# An antibody Fv against a Bacteroidota DUF1573 protein

The target was a DUF1573 domain-containing protein from Bacteroidota: MKYIFTAAAIALSTTFAFGQDANSPQITFNQETIDYGVIKKASNGEREFIFKNTGKEPLIITNCVGSCGCTVPIWPKTPIAPGEKASIKVKYDTQRIGNFQKTVTVTSNAAAPTKVLTIKGNVEDVPAQPTTPVNTAGASKVSK

The starting binder was an antibody Fv: VH: QITLKESGPTLVKPTQTLTLTCTVSGFSLTSYEVHWIRQPPGKALEWLGVIYGDDNTNYNAAFMSRLTITKDNSKNQVVLTMNNMDPVDTATYYCARMNDDGTGLAYWGQGTLVTVSS VL: DIQMTQSPSSLSASVGDRVTITCKASQDVAKYVAWYQQKPGKAPKLLIYDSSKRATGVPDRFSGSGYGTDFTFTISSLQPEDIATYFCQQDRKDPYTFGQGTKLEIK

Structure prediction before any mutation:
Amino acid sequence: MKYIFTAAAIALSTTFAFGQDANSPQITFNQETIDYGVIKKASNGEREFIFKNTGKEPLIITNCVGSCGCTVPIWPKTPIAPGEKASIKVKYDTQRIGNFQKTVTVTSNAAAPTKVLTIKGNVEDVPAQPTTPVNTAGASKVSK
Amino acid sequence: QITLKESGPTLVKPTQTLTLTCTVSGFSLTSYEVHWIRQPPGKALEWLGVIYGDDNTNYNAAFMSRLTITKDNSKNQVVLTMNNMDPVDTATYYCARMNDDGTGLAYWGQGTLVTVSS
Amino acid sequence: DIQMTQSPSSLSASVGDRVTITCKASQDVAKYVAWYQQKPGKAPKLLIYDSSKRATGVPDRFSGSGYGTDFTFTISSLQPEDIATYFCQQDRKDPYTFGQGTKLEIK
Repeated sequence: MKYIFTAAAIALSTTFAFGQDANSPQITFNQETIDYGVIKKASNGEREFIFKNTGKEPLIITNCVGSCGCTVPIWPKTPIAPGEKASIKVKYDTQRIGNFQKTVTVTSNAAAPTKVLTIKGNVEDVPAQPTTPVNTAGASKVSK
Repeated sequence: QITLKESGPTLVKPTQTLTLTCTVSGFSLTSYEVHWIRQPPGKALEWLGVIYGDDNTNYNAAFMSRLTITKDNSKNQVVLTMNNMDPVDTATYYCARMNDDGTGLAYWGQGTLVTVSS
Repeated sequence: DIQMTQSPSSLSASVGDRVTITCKASQDVAKYVAWYQQKPGKAPKLLIYDSSKRATGVPDRFSGSGYGTDFTFTISSLQPEDIATYFCQQDRKDPYTFGQGTKLEIK
């Protein structure tokens, strides 16, 4: 459905101008880096970057681009009203083993039109079961 | 390990300014927001405001005329300043941070009780 | 502001009982509801976020559901250590707002 600009609600919001760049949307993230930590192969790779329109005009996300095909963003396609929270979902391909650090570039009509989000972590395969004793050869060096 | 800890005076006289410091560890203030919440004795929690990684702030309108949140990223400190304190502002004050993979305030300081009386 | 109305304000139940607490938002908050446990003299502890996800380390007897305006928090089998006050909270729109709490006691 084509967005019917819900201008009525937005117009009410604009009557409370706070005296900054009053006619600009602003996008403000709770966090701009998400560390997955150490995760298993094929585990849930989806995380959310929570943001709010901290400006006084409707915010429109025009595009999100991952730094690789392994990093897939999904974002709201409708305007976000002033003061409203929403999220950009990012899915990392957790079939890829190893350390990763990838970005999502968020483009919008905000005063700062480009924001770069970062995901990082380490994907491990199913841990091999230990076949060695807990003590090492050095730890068991015997004084007999 | 992520920790937050509130510090500052525990007794404030009416009309004075309260200044509380939230000292954080285990995360960067340039990457994560910090919230201030208070709880009057026996009452519901009240959200006061937030400071984001990019220094933007948002305040609860009920307090915004006398509330300021600032931070020093290099010192890992977030500072709450509340002017013109009144006995009804007696509460435990908390700083908190959001969950990593969703919403919800997952990390809280222990809180500090601030009593406002003559 | 979005008002969060929690029910009941208090309840008493036996160990092993199923406990249900509800929360109604005055406006649509989508999934953005959290539930907290608070024991006397302690900070709130996040149990449930995004309406239904358990926070790290939270036992699976705690669950939540809901979307929009009507939300439910459940303890499937009450344990003695669950004596606490429980709060819902919306964080879709500023200011974040909290329910008044439900004081849970064990018979």

Numbering runs sequentially along each chain and follows no antibody scheme. Binder residues are marked heavy or light, and all others belong to the target. Every structure and outcome here is a computed prediction, plausible but untested by experiment.

The starting Fv lay across target strands carrying T28, E48, I50, K52 and K85, and reached the loop at N30 and Q31. The heavy chain covered the target from T28 to T33 and also met I50, K52 and K115. The light chain made largely polar contacts, with CDR-L1 and CDR-L2 beside target E48, and CDR-L3 against K52, E84 and K85. Each mutant was built on the running best and compared with it.

## The residues facing target N30 and K85

With heavy M98F + heavy T103R in place, the binder was predicted to underperform the starting design. In CDR-H3, heavy M98 had only grazed target N30 and K85, while heavy T103 had rested against I50. The mutant could not be placed reliably, so there were no new contacts to explain the result. Extra bulk or a positive charge near K85 may have been unwelcome.

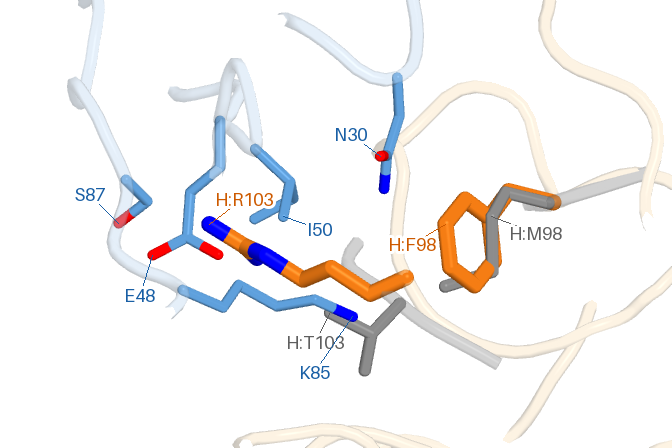
Heavy M98F + heavy T103R laid onto the earlier pose near target N30, I50 and K85, with old side chains in gray, new ones in orange and target residues in blue. Each close-up shows one of several predicted models, with close polar atoms joined by dashes; some don't hold up in repeat predictions, and the text doesn't count them.

Heavy E33L + light Y32D left the modelled complex about as stable as before. Heavy L33 still lay against target N30 but lacked the backbone hydrogen bond made by the glutamate. Light Y32 had skimmed I50, A86 and S87, whereas the aspartate met K85 and formed a salt bridge. Meanwhile, light D91 and light Y96 lost their hydrogen bonds to that lysine, so the gain and losses may have cancelled. The starting design was retained.

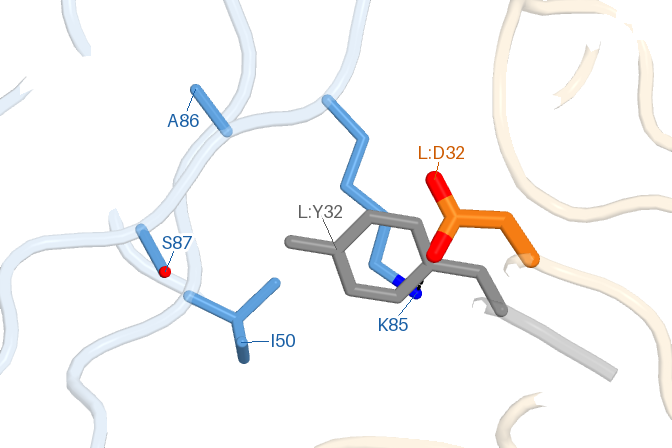
Light Y32D beside target I50, K85, A86 and S87.

Compared with the running best, heavy E33L + light D91Q was predicted to reduce affinity sharply. Heavy E33 had bonded to the target backbone at N30, and light D91 had made a backbone hydrogen bond with K85. No dependable pose emerged for the mutant, and it was dropped. Since heavy E33L had just been tolerated, suspicion fell on light D91Q, although the different partner replacements prevented a clean comparison.

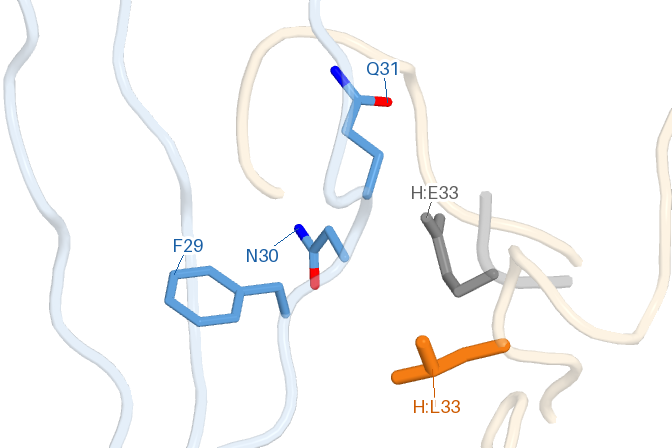
Heavy E33L beside target F29, N30 and Q31.

## CDR-H2, CDR-H3 and the edge of CDR-L3

Heavy D54N + heavy D101I made the Fv a far stronger binder in the model, and it became the running best. Heavy D54 had formed a salt bridge with target K115 but also sat near the like charge of E32. The pose shifted, and the neutral asparagine hydrogen-bonded to target T54. Heavy position 101 stayed peripheral, brushing R47 as aspartate and Q31 as isoleucine.

Elsewhere, light Y32 settled against target I50, and heavy D100 lost its backbone hydrogen bond with Q31. Shedding negative charge may have allowed a more comfortable seating, and an amide can donate hydrogen bonds where a carboxylate cannot. The share owed to each replacement remained unresolved.

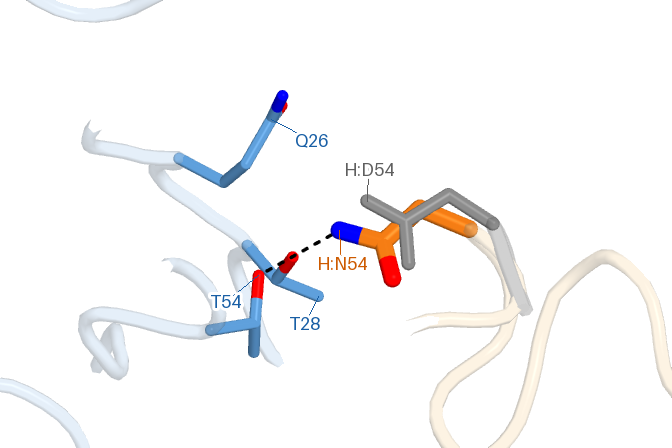
Heavy D54N with target Q26, T28 and T54, the old binder laid onto the new pose.

Carrying heavy D100N + light R92K, the binder outperformed the running best in the prediction, and both replacements were kept. Heavy position 100 made only glancing contact with target N30 and Q31 before and after. Light K92 preserved the arginine's salt bridge to E84 and its backbone pairing with K85, while adding packing against E84 and a further hydrogen bond to the K85 backbone. The lysine seemed to fit this strand more closely, though removing another acid from CDR-H3 could also have helped.

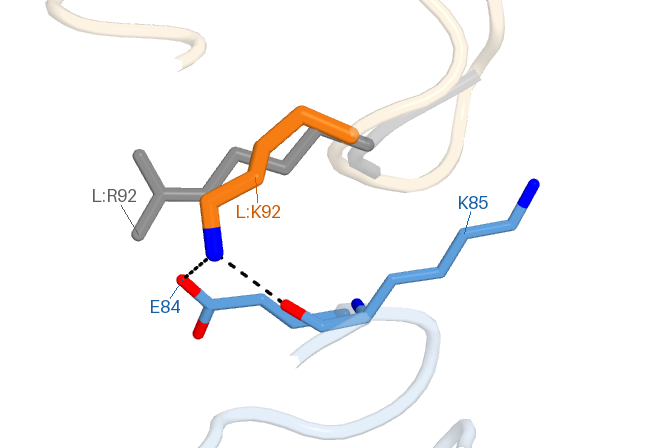
Light R92K beside target E84 and K85.

Heavy I101D + heavy G102E destabilized the predicted complex and was not carried forward. Heavy I101 had lightly touched target N30, Q31 and I50, and heavy G102 had made a backbone hydrogen bond with K85. Neither new acid held a steady contact with the target. Carboxylates are costly to withdraw from water without a partner, which may have compounded the loss of that bond.

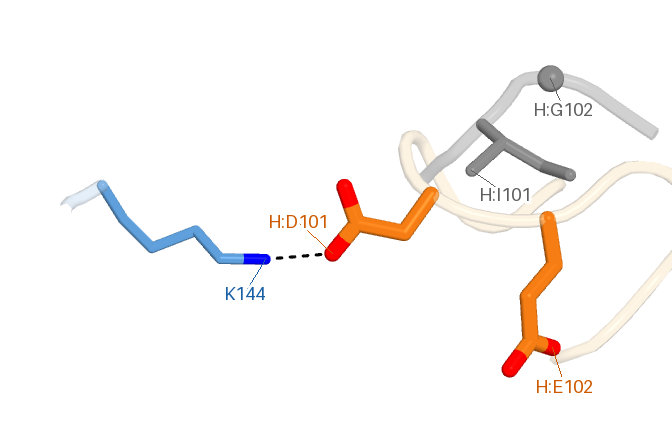
Heavy I101D + heavy G102E with target K144, the old binder laid onto the new pose.

Heavy G102I + light K92R was predicted to preserve affinity at about the level of the running best. Heavy I102 kept the backbone bond with target K85 and packed against N30, I50, F51 and K52, so the position had room for a side chain. Light R92 kept the salt bridge and backbone pairing but lacked the lysine's additional contacts. Heavy Y52 traded packing on K52 for a hydrogen bond, heavy E33 lost a salt bridge to K52, and heavy N54 let go of target T54. The new packing apparently only offset these losses, and the running best stood.

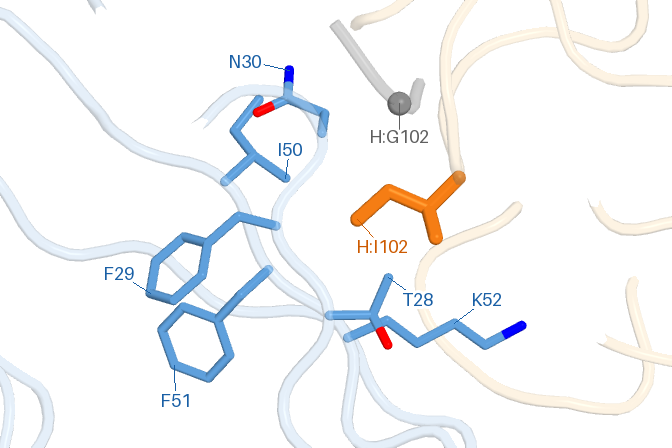
Heavy G102I among target N30, I50, F51 and K52.

Heavy G53V + heavy M98E gave a stronger predicted binder, which became the running best. Heavy position 53 had no steady target contact as either glycine or valine. At heavy position 98, a methionine that scarcely reached target K85 gave way to a glutamate that formed a salt bridge with it. This acid, unlike those tried at heavy positions 101 and 102, had found a partner. That was the likelier source of the gain, although an indirect effect of the valine could not be excluded.

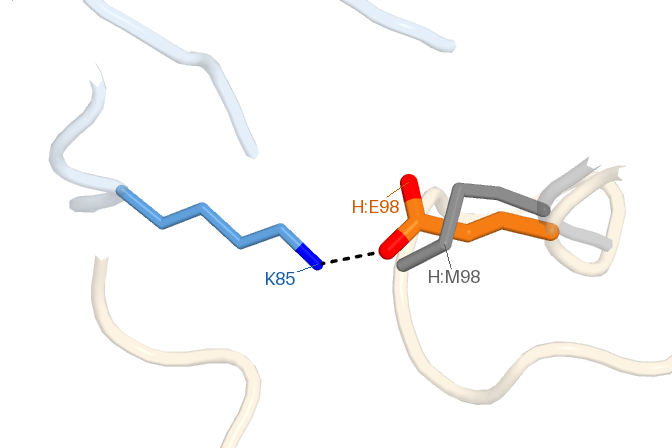
Heavy M98E beside target K85.

With heavy N100R + heavy I101V, the binder was predicted to fall behind the running best, and the pair was set aside. The old side chains had only skimmed the target, whereas both new ones packed against N30 and the valine also reached K52. However, heavy E33 lost its salt bridge to K52, and light K92 no longer packed against E84. Those losses seemed to outweigh both the added packing and the separation of light D50 from the like charge of E48.

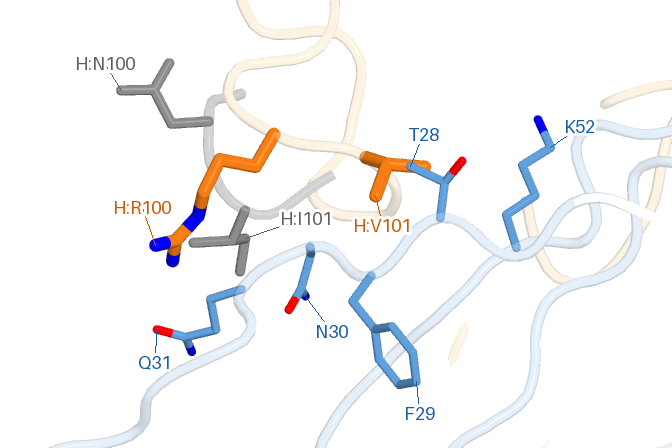
Heavy N100R + heavy I101V near target N30, Q31 and K52, the old binder laid onto the new pose.

## The light-chain loops and the contact with target T54

Light D91N + light Y96F made the computed complex less stable, and neither was kept. Light N91 retained the backbone hydrogen bond with target K85 but could not supply the aspartate's salt bridge. Light F96, lacking the tyrosine hydroxyl, lost the hydrogen bonds to K52 and K85. Heavy E98 and heavy G102 also lost their bonds to K85, while heavy I101 packed against it and light D50 moved clear of E48. Two nearly shape-preserving replacements thus appeared to unravel the polar network around the lysine.

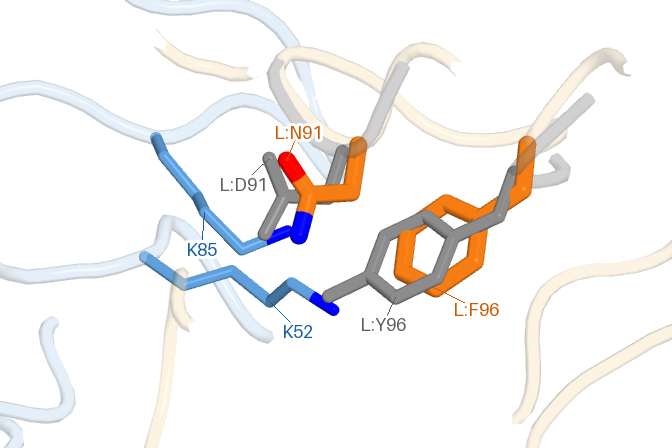
Light D91N + light Y96F beside target K52 and K85.

Relative to the running best, heavy N54T + light K31N lowered the predicted affinity and was discarded. Heavy N54 had hydrogen-bonded to both the backbone and side chain of target T54, which the shorter, branched threonine hardly reached. Light K31 had formed a salt bridge with E48, and the asparagine found no lasting contact. Either loss could have explained the result, and easing the repulsion between light D50 and E48 evidently did not compensate.

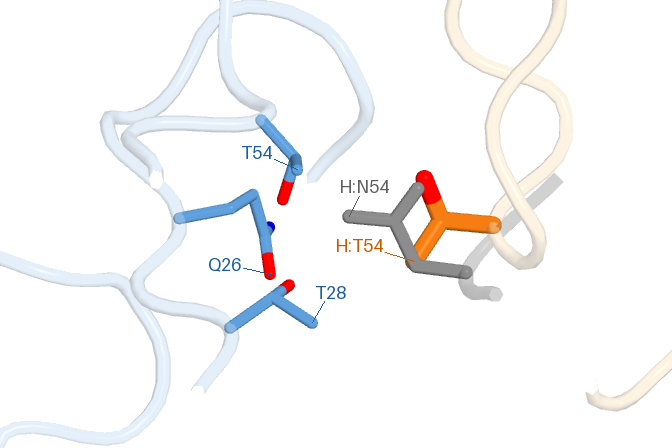
Heavy N54T beside target Q26, T28 and T54.

Heavy N54T + light Y96Q left the Fv a weaker binder in the model, so the running best was unchanged. This time the threonine gave up the bonds to target T54 for a faint contact with Q26. Light Q96 merely grazed K85, where the tyrosine had bonded to both K52 and K85. Light D94 also lost its salt bridge to K52 and its backbone pairing with G83. Polarity alone seemed insufficient at light position 96, perhaps because glutamine lacks the reach and rigidity of tyrosine.

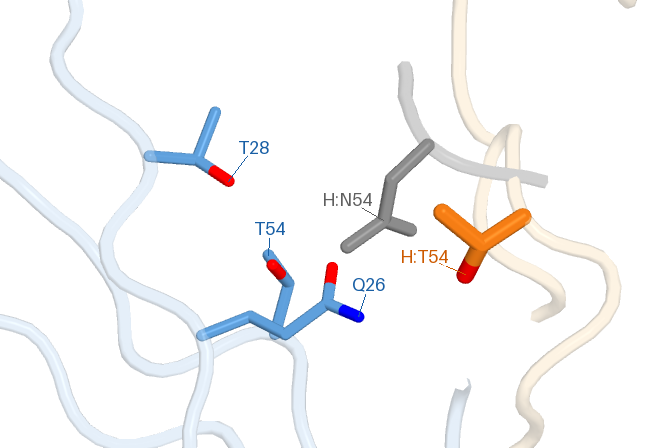
Heavy N54T, from its pairing with light Y96Q, near target Q26, T28 and T54.

## The surface around target I50 and K52

With heavy T103M + light D50L in place, the binder roughly matched the running best in the prediction and did not displace it. Light L50 exchanged an awkward position near target E48 for hydrophobic contact with I50, while heavy M103 gave up the threonine's packing on I50 and only brushed N30. Heavy N100 gained hydrogen bonds to N30, and heavy N56 came against target K56. In return, the heavy G102 bond and light D91 salt bridge to K85 disappeared, as did the packing of light K92 on E84. It looked like an even trade.

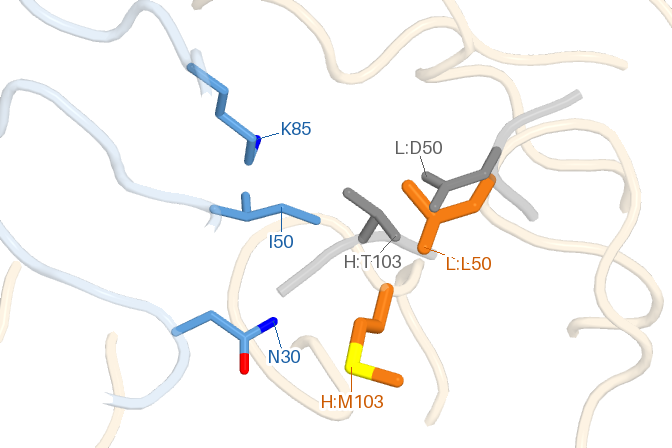
Heavy T103M + light D50L near target N30, I50 and K85.

Heavy Y52L + heavy E98W greatly destabilized the modelled complex and was rejected. Heavy Y52 had spanned target K52 and T54, but the leucine reached only T54. Heavy W98 lay against N30, and the glutamate's salt bridge to K85 was gone. Heavy N54 and heavy G102 lost hydrogen bonds as well. Light D91 gained packing on K85, light Y96 bonded to the G83 backbone and light D50 left E48, but these changes apparently fell well short of repairing the damage to both heavy loops.

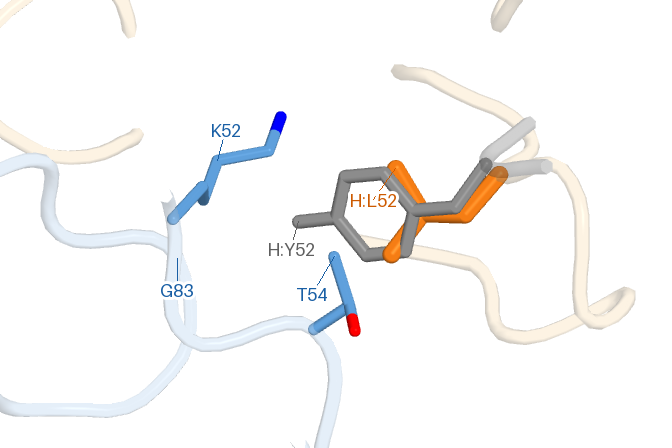
Heavy Y52L beside target K52, T54 and G83.

Heavy Y52Q + light Y96W was predicted to reduce affinity relative to the running best and was not kept. Like the leucine, heavy Q52 packed against target T54 alone. Light W96 barely met K85 and made none of the tyrosine's hydrogen bonds. The pose shifted, bringing heavy N56 onto K56 and heavy N100 onto N30, and parting light D50 from E48, while heavy N54 and heavy G102 lost hydrogen bonds. Both tyrosines had engaged K52, so a looser hold on that lysine plausibly contributed.

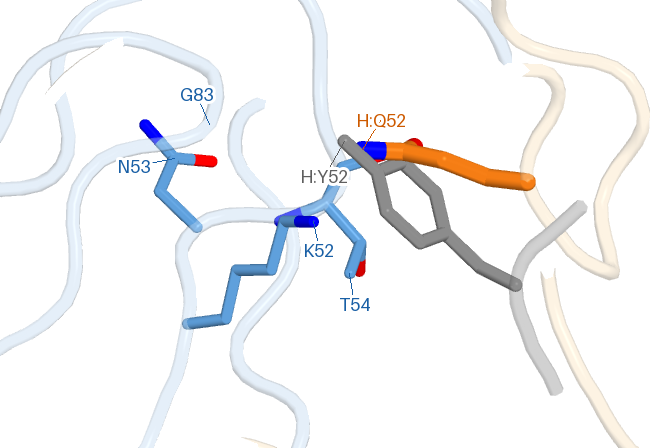
Heavy Y52Q beside target K52, N53, T54 and G83.

## The interface as a whole

The best design carried heavy G53V + D54N + M98E + D100N + D101I together with light R92K, and was predicted to bind far better than the start.

Its sequence was: VH: QITLKESGPTLVKPTQTLTLTCTVSGFSLTSYEVHWIRQPPGKALEWLGVIYVNDNTNYNAAFMSRLTITKDNSKNQVVLTMNNMDPVDTATYYCARENNIGTGLAYWGQGTLVTVSS VL: DIQMTQSPSSLSASVGDRVTITCKASQDVAKYVAWYQQKPGKAPKLLIYDSSKRATGVPDRFSGSGYGTDFTFTISSLQPEDIATYFCQQDKKDPYTFGQGTKLEIK

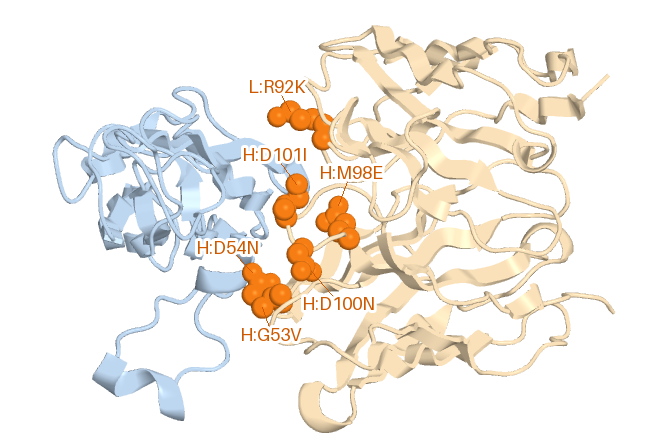
The whole final complex, with the target in pale blue, the binder in pale orange and side chains that differ from the start as orange spheres.

The final interface was modelled with confidence and centred on target K85 and K52. Since replacements always came in pairs, preferences at single positions remained inferences. Around K85, the predictions favored acids at heavy 98 and light 91, supported by a backbone hydrogen bond involving heavy G102. Tyrosine at light 96 linked K85 to K52, which also formed salt bridges with heavy E33 and light D94 and lay against the ring of heavy Y52.

Around that centre, the favored design had asparagine at heavy 54 to bond with target T54, lysine at light 92 to pair with E84, and lysine at light 31 opposite E48. Light Y32 and heavy T103 covered target I50. There appeared to be some latitude for hydrophobic residues at heavy 102, heavy 103 and light 50, though without a net gain.

The predictions disfavored mutants that replaced heavy Y52 or light Y96, neutralized light D91, put threonine at heavy 54 or placed an aromatic ring at heavy 98. They also leaned against unpartnered acids at heavy 100 to 102. Overall, they favored charge placed where it met a partner, and gave no advantage to extra packing that came at the expense of the bonds to K52 and K85.